# A minibinder against a DUF3558 domain-containing protein

The binder covers a mixed surface on this Actinomycetospora protein: polar side chains on strands, a short helical stretch, and loops bearing hydrophobic and charged groups. All structures and outcomes described here come from computation, and none has been measured.

Target sequence: MSLRPAAPALLLAIVLTSCSAQDSQVPAPRPMNERHGAPPISSPRDVTGFTTDPCNALLTEAQLGALGFDDVGRTSAVESTGEPSCEWGGRNSRQALDVVVVSRRDVLVDTYRVRLFAVFEPVEIGGLPAVREQSYMGSISCTITVGTADGQGLVTNYSELDGGQADDPCGRGQRAAEQMVANLPPLQK

Starting binder, 92 residues: MSFKVVSIRRRPGMPAEQAEVFVQPEDSDKRLQIMAYAMNGEDPDLVRLKGAVYVDGEWYLITFEIDADDYDEITEDSDKEYEITEVELVED

Here is the predicted structure of the unmutated complex.
Amino acid sequence: MSLRPAAPALLLAIVLTSCSAQDSQVPAPRPMNERHGAPPISSPRDVTGFTTDPCNALLTEAQLGALGFDDVGRTSAVESTGEPSCEWGGRNSRQALDVVVVSRRDVLVDTYRVRLFAVFEPVEIGGLPAVREQSYMGSISCTITVGTADGQGLVTNYSELDGGQADDPCGRGQRAAEQMVANLPPLQK
Amino acid sequence: MSFKVVSIRRRPGMPAEQAEVFVQPEDSDKRLQIMAYAMNGEDPDLVRLKGAVYVDGEWYLITFEIDADDYDEITEDSDKEYEITEVELVED
């Protein structure tokens, strides 16, 4: 009598999504040469030192002030994945900035593979491959994913919150991402 | 694979064009949280939301539509369910 363990495996797969939709992508990358068009990362930067307190280290108080933020930020985690994050502005502000520190998956490659957003604009940020994304042209938000190293990256989102026409959410988001990248150390081999 | 939208939440201060969405795979009682984003609107009475979910090594793009008046009333405590309009398996 053979038993099919499909039901237990299906339940475990669902639990994986709740704990780490990205965890299944962290074990050593498959020896596939496909990056779905994502450029290679020739001068990698290390995000692993920023997973404990992303608000304190990714942007200095002076950098935040120059970007128009006057709060210290709120450390959190992506609820579904546990990935560390920081949020600035929001609730009583005219703008919001958040960043997710990704240390266990190839987030740039995933971004190129998934193509969730209609606007997809490859750019270079601090010598690193990145992409600026919006749901549509003229959106109040811009998501910027930076490929910082194999299995590492930053995902930022900048949004205008006061209902006015967004002035330049991708430009503002890119300036923030540039400052964050400038604060990352080179990845040591 | 098929999913249903179990609930949609929006916290105060969240950008108007984003929502936290809980989806449930057909044969499971587990909920998967994703961020969904409002896409271009061809019908001003609807908000079209799209998000990505990772299940069993595969990425799926999920699209659903919600009445714009309903969307304006969503809070962090909302629990109304929605039908998914489209599910797309992301190619390798």

Each candidate makes mutations in the binder and is compared with the parent sequence, the best design up to that point.

## 1. Gln33Val and Leu61Glu

Binder Gln33, on strand 3, hydrogen-bonds to the target's Glu79, while Leu61, on strand 5, rests against the target's Leu116. The pair is predicted to diminish binding sharply. The model cannot place this candidate with confidence. Valine cannot donate a side-chain hydrogen bond and glutamate suits a hydrophobic neighbor poorly, so either could be responsible.

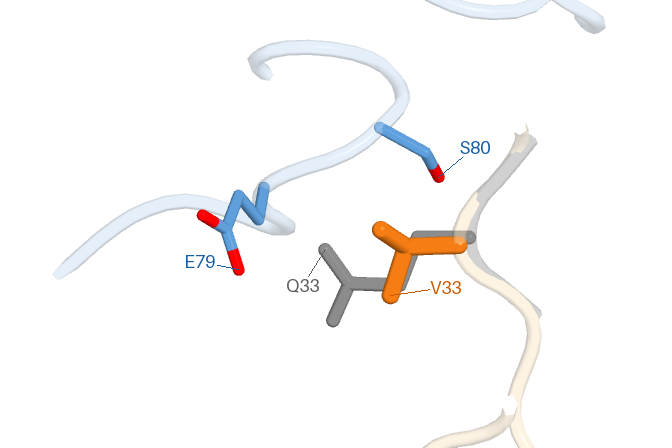
Gln33Val, overlaid on the parent's pose near target Glu79 and Ser80, with the old side chain gray, the new one orange and target residues blue. Each close-up shows one of several predicted models, with close polar atoms joined by dashes; the description keeps to bonds found in a majority of the models.

## 2. Tyr37Arg and Leu61Phe

Tyr37, on strand 3, lies against the target's Leu116 and Phe117, and Leu61 also meets Leu116. Predicted binding falls steeply. Arg37 hydrogen-bonds to the Leu116 backbone, Phe61 contacts target Val114 and Leu116, and the binder shifts, pulling its Pro15 off target Ser159 and Leu161. Lost aromatic packing or added bulk may outweigh the new contacts.

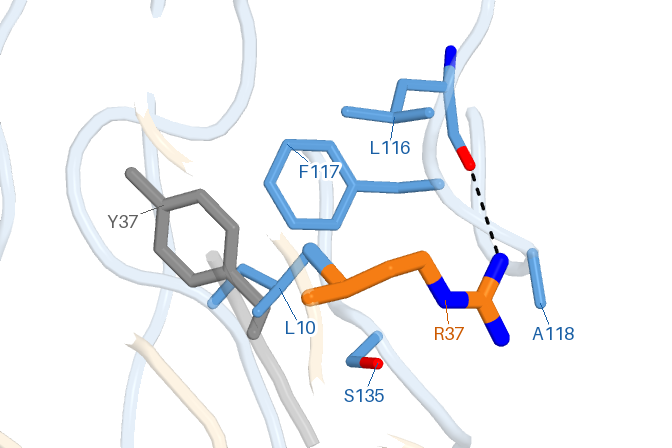
Tyr37Arg beside target Leu116, Phe117 and Ser135.

## 3. Val53Phe and Tyr54Leu

On strand 4, Val53 has no lasting target contact and Tyr54 only grazes the target's Thr17. These mutations are predicted to leave binding about unchanged, and the parent stays. Neither new side chain engages the target. Added hydrophobic contact with target Val114 and Leu116 in the shifted pose may offset a lost salt bridge between binder Glu58 and target Arg113.

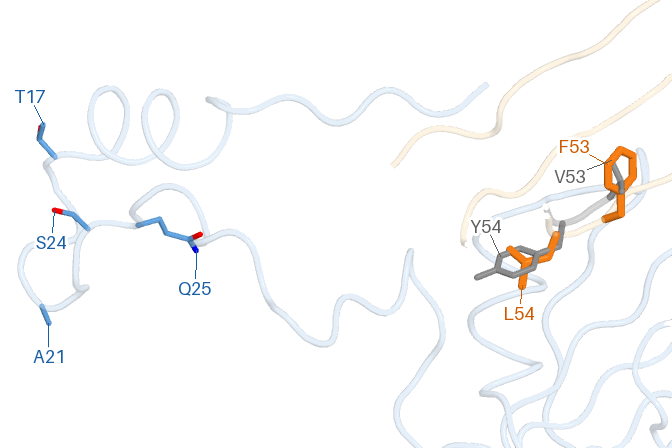
Val53Phe and Tyr54Leu with target Thr17, Ala21, Ser24 and Gln25.

## 4. Lys50Tyr and Glu91Ile

Lys50, on strand 4, leans on the target's Leu116, and Glu91, in the terminal loop, brushes target His36 and Arg113. This candidate is predicted to diminish binding greatly. No reliable pose emerges. A rigid ring may fit worse than lysine's flexible chain, or removing an acid near Arg113 may be costly.

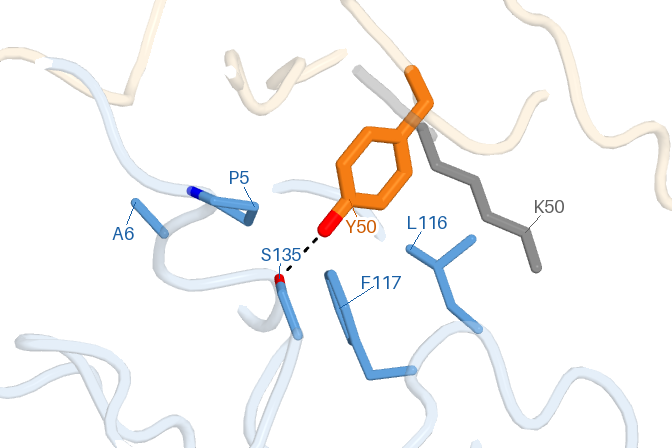
Lys50Tyr near target Leu116, Phe117 and Ser135.

## 5. Leu32Lys and Tyr54Arg

Leu32, on strand 3, makes no consistent target contact, and Tyr54 skims the target's Thr17. A large loss of binding is predicted. The binder's placement becomes uncertain, which such sparse contacts do not explain. Charges in place of hydrophobic side chains might unsettle its own sheet.

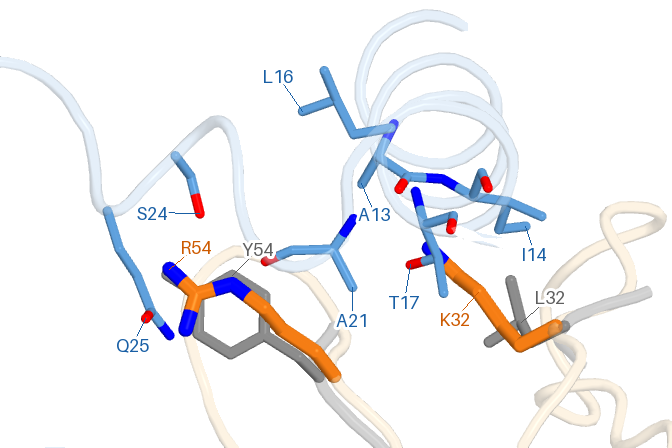
Leu32Lys and Tyr54Arg, overlaid on the parent's pose near target Thr17, Ala21 and Gln25.

## 6. Pro15Ser and Met39Ile

Both positions are in loops, with Pro15 against the target's Ser159 and Leu161 and Met39 against its Ser135. Predicted binding holds roughly steady, so the parent is retained. The pose moves, and Ile39 leaves the target. Ser15 forms a backbone hydrogen bond with target Pro8 and touches Ala9, possibly compensating for the lost packing.

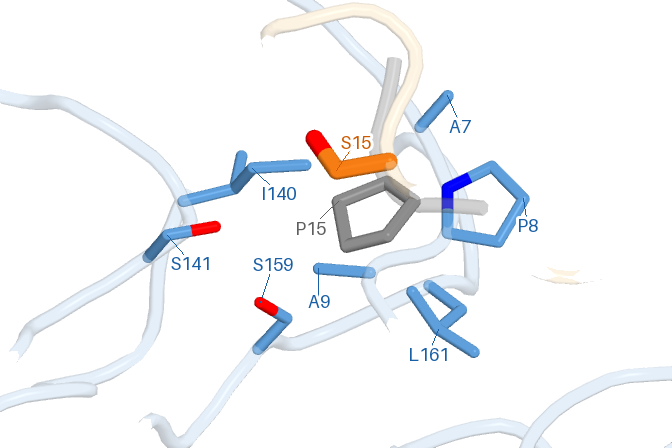
Pro15Ser among target Pro8, Ala9, Ser159 and Leu161.

## 7. Glu17Asp and Leu32Ile

Glu17, in a loop, hydrogen-bonds to the target's Tyr136 and Ser139 and lies against Tyr136 and Ile140, whereas Leu32 has no regular partner on the target. The combination is predicted to boost binding, and both mutations enter the parent sequence.

Asp17 hydrogen-bonds to target Ser139 and Ser141 while keeping Ile140. The binder repositions, and its Gln18 gains a hydrogen bond to target Ser159. The shorter acid may seat the loop better among the serines, although Ile32, still away from the target, could help through the fold.

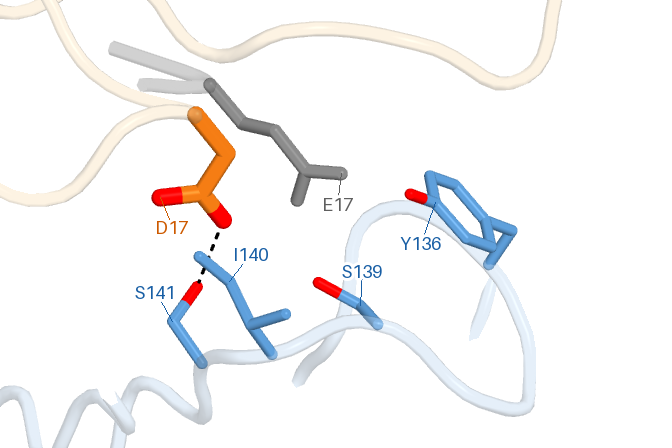
Glu17Asp with target Tyr136, Ser139, Ile140 and Ser141.

## 8. Gln18Arg and Tyr37Glu

Gln18, on strand 2, hydrogen-bonds to the target's Asn157 and Ser159, and Tyr37 covers target Leu116 and Phe117. Together the mutations are predicted to diminish binding. In an altered pose, Arg18 reaches target Phe117 and Thr143, while Glu37 touches Phe117 and hydrogen-bonds to Ser135. Binder Leu61 also loses target Leu116, suggesting that the new polar contacts poorly replace hydrophobic cover.

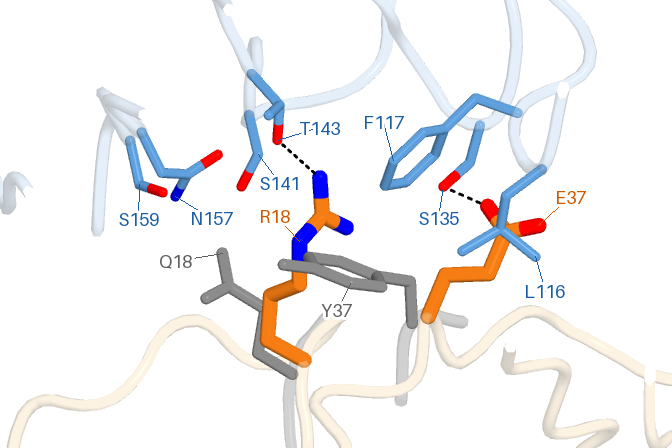
Gln18Arg and Tyr37Glu near target Leu116, Phe117, Ser135, Thr143 and Asn157.

## 9. Asn40Ile and Ala52Tyr

Asn40, in a loop, sits against the target's Tyr136, and Ala52, on strand 4, lightly touches target Val114 and Leu116. Binding is predicted to drop heavily. The model settles on no dependable arrangement. Tyrosine may be too large for alanine's space, though the loop mutation could also matter.

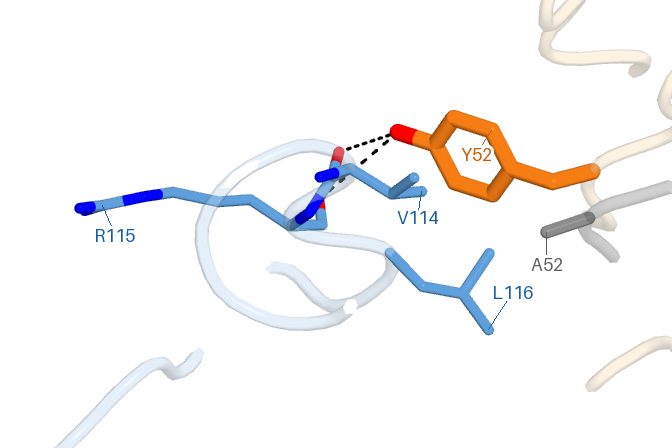
Ala52Tyr beside target Val114, Arg115 and Leu116.

## 10. Pro15Arg and Asp56Glu

Pro15 contacts the target's Ser159 and Leu161, while the loop residue Asp56 has no stable target contact in this parent. The candidate is predicted to diminish binding severely. Glu56 finds no partner. Arg15 hydrogen-bonds to target Asn157 and Ser159, but the pose shifts: binder Gln18 loses Asn157, and Asp17 loses target Ser139 and Ile140. The long arginine probably displaces its neighbors.

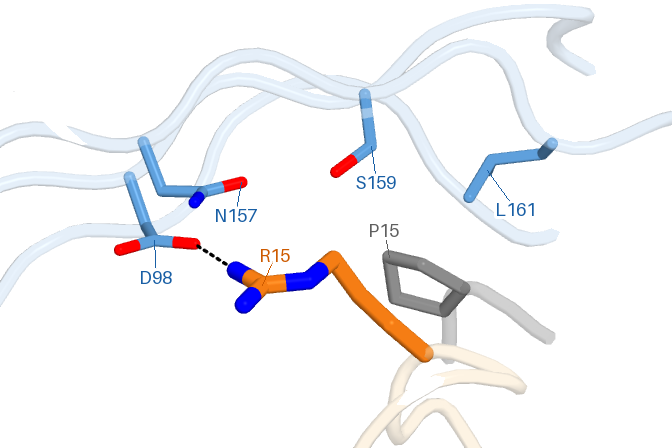
Pro15Arg with target Asp98, Asn157, Ser159 and Leu161.

## 11. Pro15Thr and Phe22Thr

Pro15 rests on the target's Ser159 and Leu161, and Phe22, on strand 2, just reaches target Glu79. Predicted binding is much weaker. Thr15 only skims the surface and Thr22 is clear of it. As the binder moves, Gln18 and the Ala38 backbone lose their hydrogen bonds to target Ser159 and Ser135, respectively. Threonine may give up proline's packing without finding the alternative that serine did.

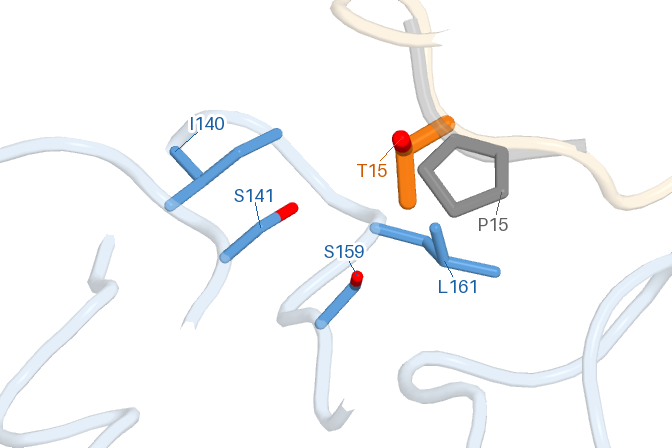
Pro15Thr near target Ile140, Ser141, Ser159 and Leu161.

## 12. Gln18Ile and Tyr54Lys

Gln18 hydrogen-bonds to the target's Asn157 and Ser159, and Tyr54 now lies against target Pro27. These mutations are predicted to diminish binding substantially. Ile18 makes only glancing contact, Lys54 disengages, and the shifted binder loses packing on target Ile140. Isoleucine cannot reproduce the amide's hydrogen bonds, and a positive charge may suit position 54 less well than tyrosine or leucine.

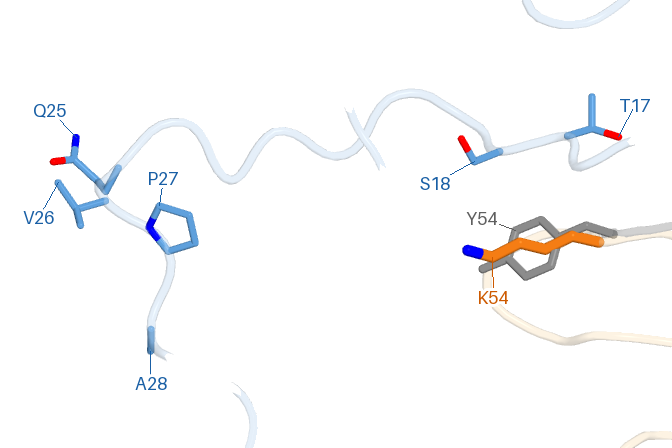
Tyr54Lys beside target Gln25, Val26 and Pro27.

## 13. Phe22Thr and Met39Gln

Phe22 grazes the target's Glu79, and Met39 rests against target Ser135. The pair is predicted to boost binding, and both mutations join the parent sequence.

Gln39 hydrogen-bonds to Ser135, binder Tyr54 gains contact with target Gln25, and Thr22 has no lasting partner. An amide plausibly suits the serine hydroxyl better than methionine or isoleucine, though its contribution is not isolated. Phe22Thr also appears in candidate 11, which points toward Pro15Thr as the liability there.

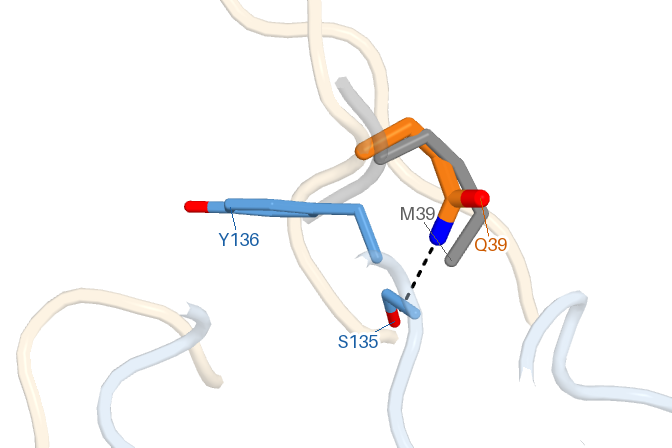
Met39Gln with target Ser135 and Tyr136.

## 14. Gln18Lys and Glu91Tyr

Gln18 hydrogen-bonds to the target's Asn157 and Ser159, while Glu91 brushes target Arg113. The prediction is for diminished binding. Lys18 keeps Asn157 and forms a salt bridge with target Asp98, and Tyr91 remains peripheral. However, the pose shifts, separating binder Gln39 from target Ser135 and binder Tyr54 from target Gln25 and Pro27. These losses appear to outweigh the salt bridge.

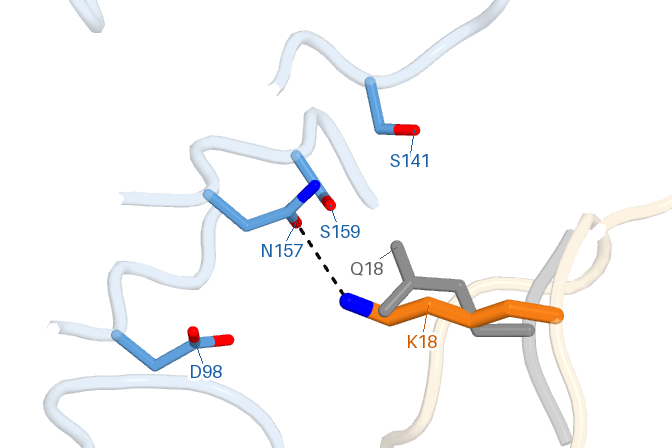
Gln18Lys among target Asp98, Ser141, Asn157 and Ser159.

## 15. Asp17Glu and Asp56Met

Asp17 hydrogen-bonds to the target's Ser139 and Ser141 and touches Ile140, and Asp56 now has a backbone hydrogen bond with target Gln25. This candidate is predicted to diminish binding. Glu17 regains target Tyr136, but Met56 leaves the surface. Binder Gln18 trades target Ser159 for Ser141, Gln39 loses Ser135, and Arg11 loses its salt bridge to target Glu87. This fits a preference for the shorter acid, though Asp56Met may share the cost.

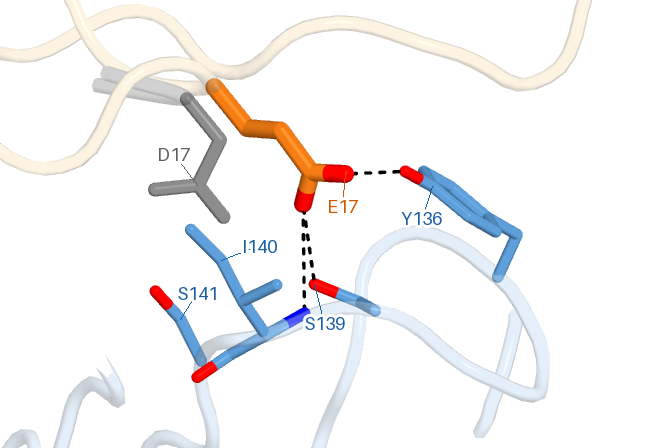
Asp17Glu with target Tyr136, Ser139, Ile140 and Ser141.

## What the predictions favor

The best design is candidate 13, carrying Glu17Asp, Phe22Thr, Leu32Ile and Met39Gln. It has a confidently modelled interface and is predicted to bind far better than the starting design.

Final binder: MSFKVVSIRRRPGMPADQAEVTVQPEDSDKRIQIMAYAQNGEDPDLVRLKGAVYVDGEWYLITFEIDADDYDEITEDSDKEYEITEVELVED

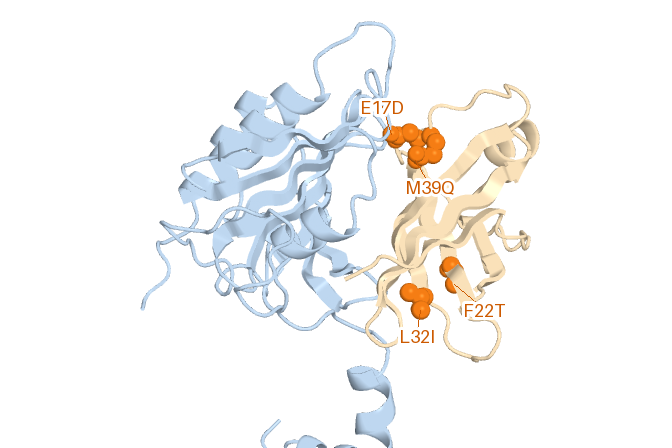
The final complex, with the target pale blue, the binder pale orange and side chains that differ from the start as orange spheres.

Because mutations came in pairs, preferences at single positions remain inferences. On the target's polar face, the predictions favor compact hydrogen-bonding groups: binder Asp17 for Ser139 and Ser141, Gln18 for Asn157 and Ser159, and Gln39 for Ser135. Binder Pro15 packs alongside on target Leu161, and Gln33 pairs with target Glu79.

The target's Val114, Leu116 and Phe117 appear to want nonpolar cover, supplied by binder Tyr37, Trp59, Leu61, Val90 and the chain of Lys50. Binder Tyr54 and Trp59 also pack on target Pro27. Around these patches, binder Glu58 and Asp92 complement target Arg113, and binder Arg11 complements target Glu87.

The predictions argue against charges at binder positions 37, 54 and 61, arginine or threonine at 15, a large ring at 52, and replacing Gln18. A new hydrogen bond or salt bridge seems to help little when the binder moves and gives up established contacts to make it.